# A minibinder against a Bacteroidota prophage protein

The surface covered by this binder, on a prophage protein from Bacteroidota, had three parts: a helical face with hydrophobic side chains flanked by charged ones, a short polar strand, and a loop carrying threonine, tyrosine and histidine. The 82-residue minibinder met them with its first two helices and the loop between those helices.

Target sequence: MKKPTNKPTLLPKMYCNLFGHDYEVTKRVTYHVKEYTCRHCKKELTTNSNGKLIELTPKFKEINAILERIHTSRNARLKKKTLASSIY

Starting binder sequence: SLDEEILILQEPIPPSEIKLVGMRIILHVRNMIEMSGGDSEALRLLRRLEIVFKNGAHSSREQRRISREGIILIRRIRRALN

All structures and outcomes described here were computed, and none was measured. Each design was made from the best sequence so far, called the parent sequence, and compared with it. Substitutions always refer to the binder.

## The helical face and its borders

The first design combined I13L+L20R. Binder I13, in the connecting loop, rested on target I70, while L20 in helix 2 lay against target K59, E62, I63 and I66. The design ranked far lower than the starting sequence, which remained the parent. No reliable placement on the target emerged. Arginine may have been poorly suited to a site between two isoleucines and near a lysine, although the change of shape at position 13 could also have contributed.

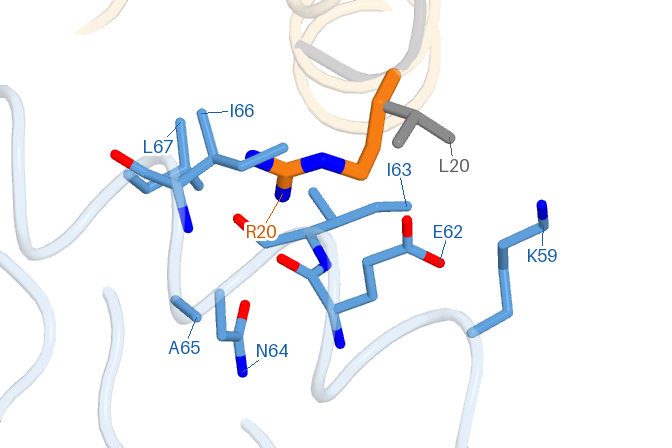
Binder substitution L20R near target K59, E62, I63 and I66, with the old side chain in gray, the new one in orange and target residues in blue. Only one of the repeated predictions is pictured each time, with dashes for its possible hydrogen bonds; the text goes by what most predictions agree on, which may be fewer bonds.

E4K+E11K reversed two charges. E4, in binder helix 1, packed against target T30 and H32 and hydrogen-bonded to both, as well as to the backbone of Y31 and H32. Binder E11 touched target I70 and R74 and formed salt bridges with R74 and R77. The modelled interface deteriorated severely, leaving no trustworthy contacts to inspect. A lysine side chain cannot accept hydrogen bonds as glutamate does, and it would tend to repel arginines, so either substitution could have been responsible.

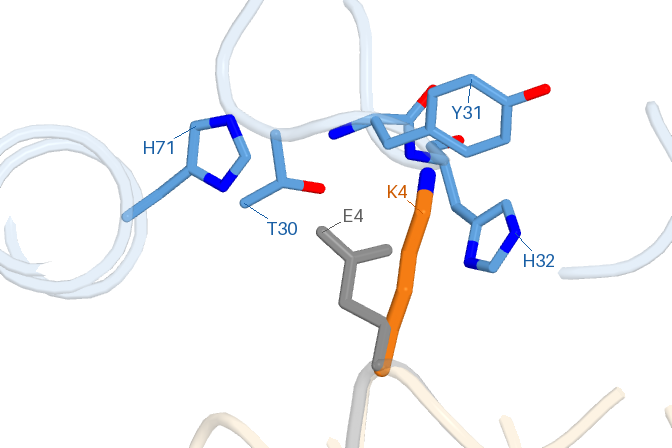
E4K beside target T30, Y31, H32 and H71.

In H28W+G38N, the histidine in binder helix 2 had touched target S49, while the loop glycine had no lasting contact with the target. This design ranked worse, and its position on the target was uncertain. The bulk of tryptophan or the loss of glycine's backbone freedom might have mattered, but the pair did not separate these possibilities.

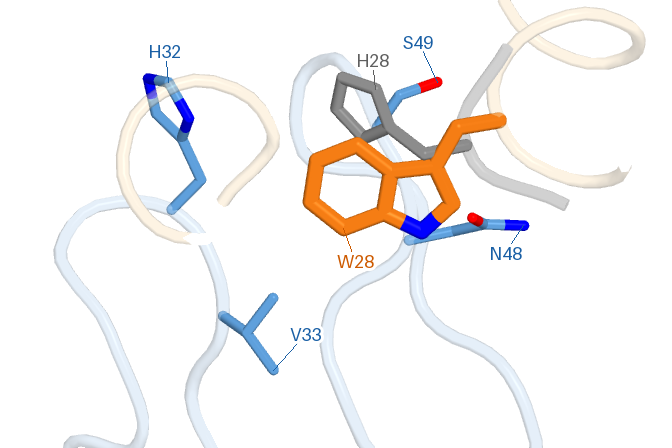
H28W with target H32, V33, N48 and S49.

I8T changed a helix 1 residue that lay against target L67 and I70. The modelled interface improved, and this design became the parent sequence. T8 kept only the I70 contact. Elsewhere, binder H28 gained a hydrogen bond to the backbone of target N48, and binder E4 lost its bond to the backbone of Y31. The smaller side chain may have let the binder settle differently, though the contacts gave no clear explanation for the gain.

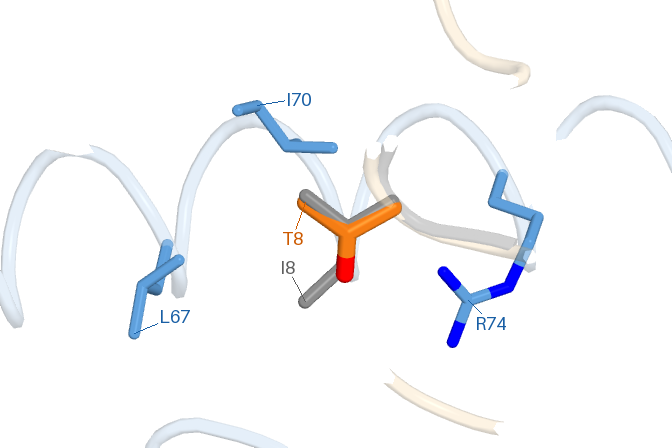
I8T facing target L67, I70 and R74.

## The target loop and the arginine patch

E4G removed the side chain that hydrogen-bonded to target T30 and H32 and to the H32 backbone. It was predicted to be very harmful. The binder no longer had a well-defined docking position. Loss of those hydrogen bonds was a likely cause, and glycine may also have loosened the start of helix 1.

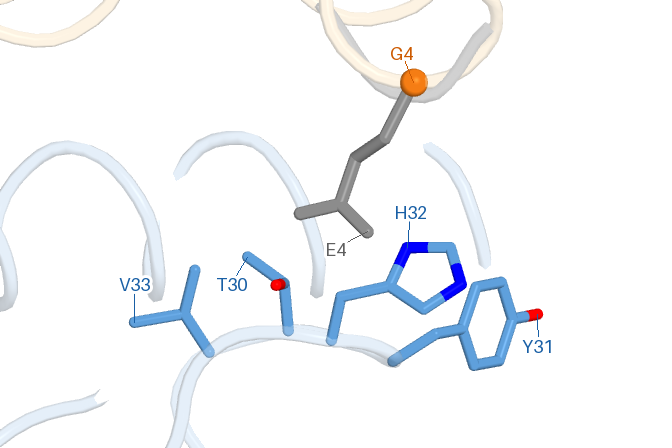
E4G at the target loop of T30, Y31, H32 and V33.

E11D+I13T altered the binder's connecting loop. In the parent sequence, E11 touched target I70 and R74 and formed a salt bridge with R77, while I13 also leaned on I70. The pair ranked far worse and gave no dependable model of the complex. Aspartate kept the charge with a shorter reach, and threonine offered less hydrophobic surface, so either could have loosened the fit around target I70.

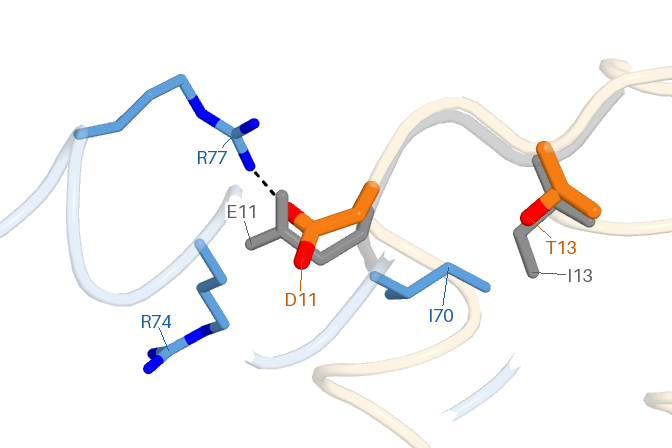
E11D+I13T opposite target I70, R74 and R77.

With E4H, an imidazole ring replaced the carboxylate that bonded to target T30 and H32. The design ranked lower than the parent sequence, and its contacts could not be assigned with confidence. Histidine can form hydrogen bonds, so polarity alone seemed insufficient here. The target loop probably favored the charge or geometry of glutamate.

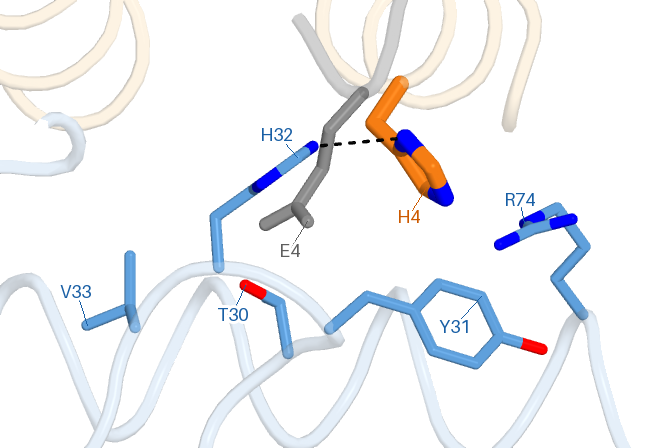
E4H with target T30, Y31, H32, V33 and R74.

## From the polar strand across the helical face

L7E+H28W changed both binder helices. L7 had packed against target R74, and H28 had touched S49 and hydrogen-bonded to the backbone of N48. The design ranked higher, and both substitutions were carried forward. E7 still lay against R74, without a salt bridge, while W28 spread across target H32, T47, N48 and S49. Binder R24 traded contact with target L67 for N48, and binder L27 lost contact with N48.

The broad indole ring plausibly covered the strand better, and glutamate may have suited the positive surroundings of R74. However, H28W had ranked worse when paired with G38N before I8T was present, so the gain could not be assigned to tryptophan alone.

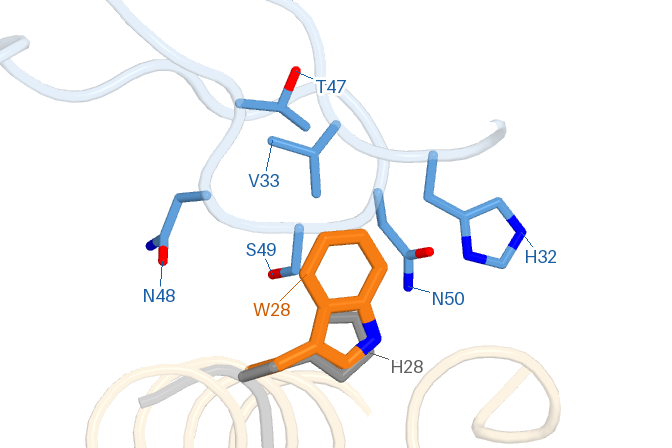
H28W among target H32, V33, T47, N48, S49 and N50.

Next came E5F+E17D. Binder E5 had no persistent target contact, whereas E17 in helix 2 touched target I66 and formed a salt bridge with R69. The modelled interaction got much stronger, making this the new parent sequence. F5 reached target L67, and D17 kept the I66 contact without the salt bridge. Binder E4 regained its bond to the Y31 backbone, V21 gained contact with L67, and R24 formed a hydrogen bond to T46. Packing of binder M23 against target I63 and of binder R24 against N48 fell away.

Covering hydrophobic L67 with an aromatic ring was a plausible source of the gain, but neither substitution was tried alone. The salt bridge to R69 appeared dispensable in this setting.

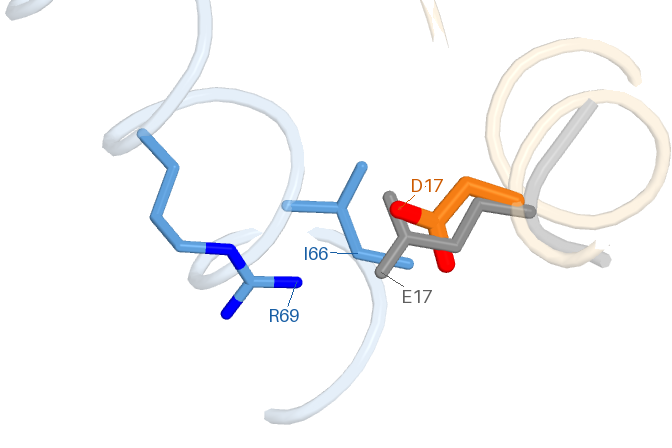
E17D next to target I66 and R69.

## Hydrogen bonds at the loop and strand

E4L+M32N replaced the glutamate bonded to target T30, Y31 and H32, along with a helix 2 methionine that touched target S49 and hydrogen-bonded to it through its own backbone. The design ranked far lower, with no convincing bound arrangement. Leucine's side chain cannot form hydrogen bonds, and the result agreed with the earlier replacements of E4, although M32N may have added to the loss.

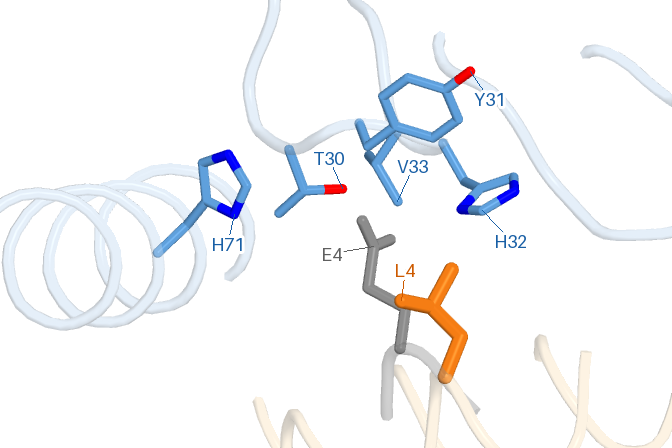
E4L near target T30, Y31, H32, V33 and H71.

In S1A+R24Q, the binder's first residue had only grazed target H32. R24, in helix 2, had hydrogen-bonded to target T46, N64 and the T47 backbone while lying against F60 and I63. The modelled interface deteriorated sharply, and the binder could not be placed reliably. R24Q seemed the likelier cause, because the shorter, neutral glutamine would struggle to link the target's strand and helix, but S1A was not excluded.

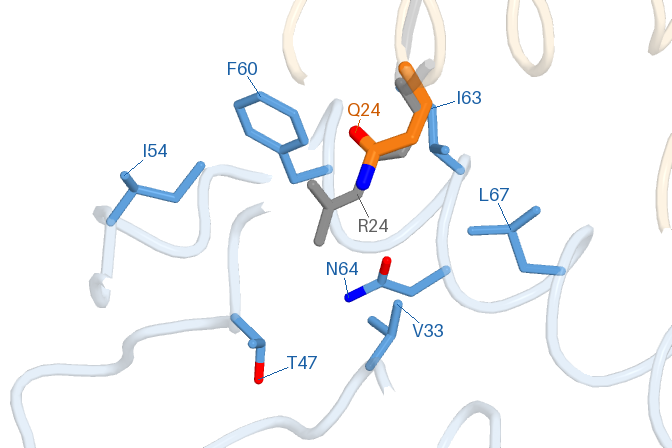
R24Q among target T47, I54, F60, I63, N64 and L67.

M35N put a small amide in place of a helix 2 methionine that touched target N50. The substitution was predicted to be harmless, ranking about level, and the parent sequence was kept. N35 still touched N50, suggesting that this peripheral contact did not require a long hydrophobic side chain.

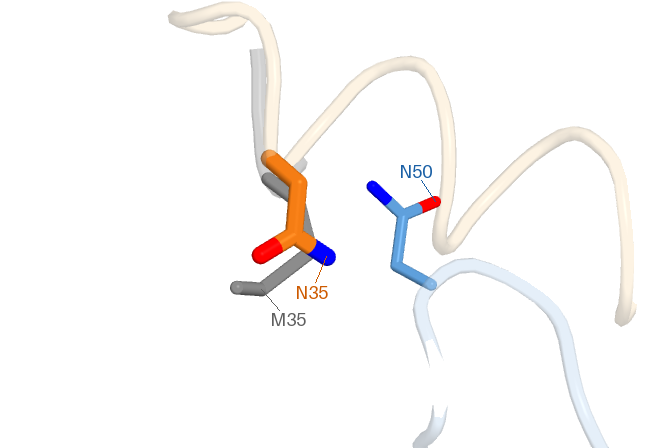
M35N beside target N50.

## The hydrophobic center and its charged rim

V21Y enlarged a helix 2 residue that sat against target L67. The design ranked far worse. Y21 touched both L67 and I70, but binder E4 lost its packing and hydrogen bond with target T30 and its bond to the Y31 backbone. The ring may have acted as a wedge, adding local contact while shifting helix 1 away from the target loop.

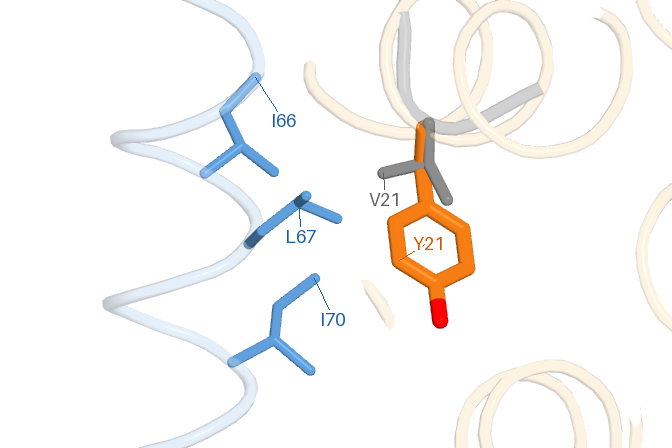
V21Y facing target I66, L67 and I70.

S1Y+E7Y introduced two tyrosines, where binder S1 had brushed target H32 and E7 had rested on R74. The modelled interaction got much weaker. Y1 found no consistent partner, and Y7 still rested on R74. These small contact changes did not account for so large a drop.

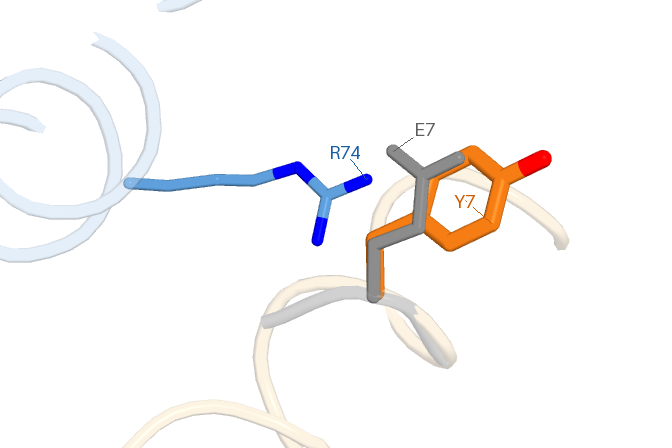
E7Y alongside target R74.

E7K+M23Q changed the same glutamate next to target R74, together with a helix 2 methionine in faint contact with target K59 and I63. The ranking was essentially unchanged, and neither substitution was adopted. K7 packed against R74 despite their like charges, and Q23 hydrogen-bonded to K59. The new bond may have offset some repulsion, or charge at position 7 may have mattered little.

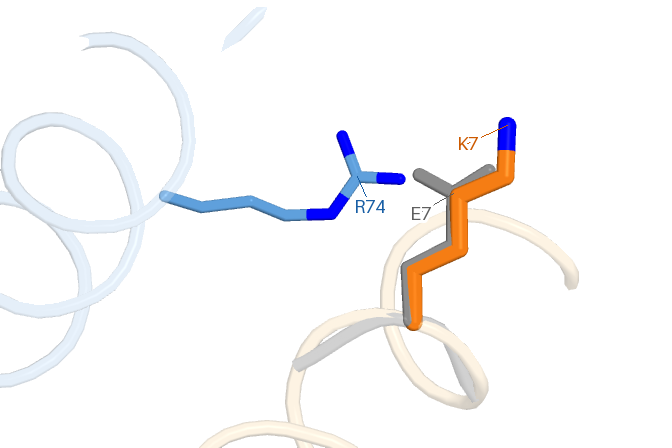
E7K with target R74.

E11D+R24E altered two separate contact sites. Binder E11 had touched target I70 and paired with R74 and R77, while R24 had bonded to target T46, T47 and N64 and packed against F60 and I63. The combination was predicted to be very harmful and yielded no credible docked structure. Glutamate could not donate arginine's hydrogen bonds, and aspartate may have fallen short of the target arginines. Neither change was isolated, so their shares remained unknown.

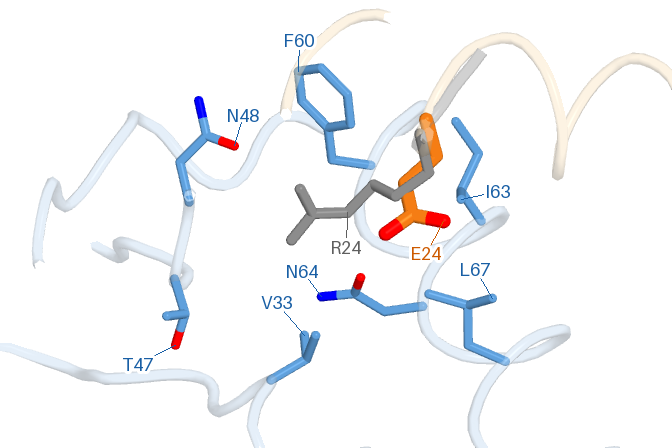
R24E near target T47, N48, F60, I63, N64 and L67.

## The whole interface

The best design overall carried E5F+L7E+I8T+E17D+H28W. It ranked far higher than the starting sequence, and its interface was predicted with confidence.

Final binder sequence: SLDEFIETLQEPIPPSDIKLVGMRIILWVRNMIEMSGGDSEALRLLRRLEIVFKNGAHSSREQRRISREGIILIRRIRRALN

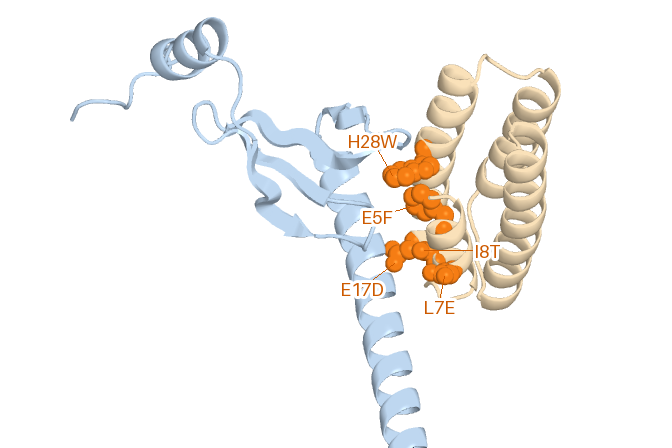
The final complex, with the target in pale blue, the binder in pale orange and the side chains that differ from the start as orange spheres.

The predictions favored three charged anchors on the binder. The best supported was glutamate at position 4, hydrogen-bonded to the target's T30–H32 loop, since every design that replaced it ranked lower. Glutamate at 11 paired with target R74 and R77, and arginine at 24 linked target T46 and T47 to N64, although both were changed only alongside other residues.

On the target's helical face, the favored arrangement placed binder F5 and a compact V21 on L67, T8 and I13 on I70, D17 on I66, L20 on I63 and I66, and L27 on F60. Along the strand it used the broad ring of binder W28, with N31 and M32 hydrogen-bonding to target S49. Binder position 35 tolerated a small polar residue, and lysine at 7 was tolerated together with glutamine at 23.

The predictions argued against shortening the anchors or reversing their charges, and against tyrosine at 21, where extra contact came with the loss of hydrogen bonds to the target loop. On the weaker evidence of paired substitutions, they also disfavored arginine at 20 and tyrosines at 1 and 7.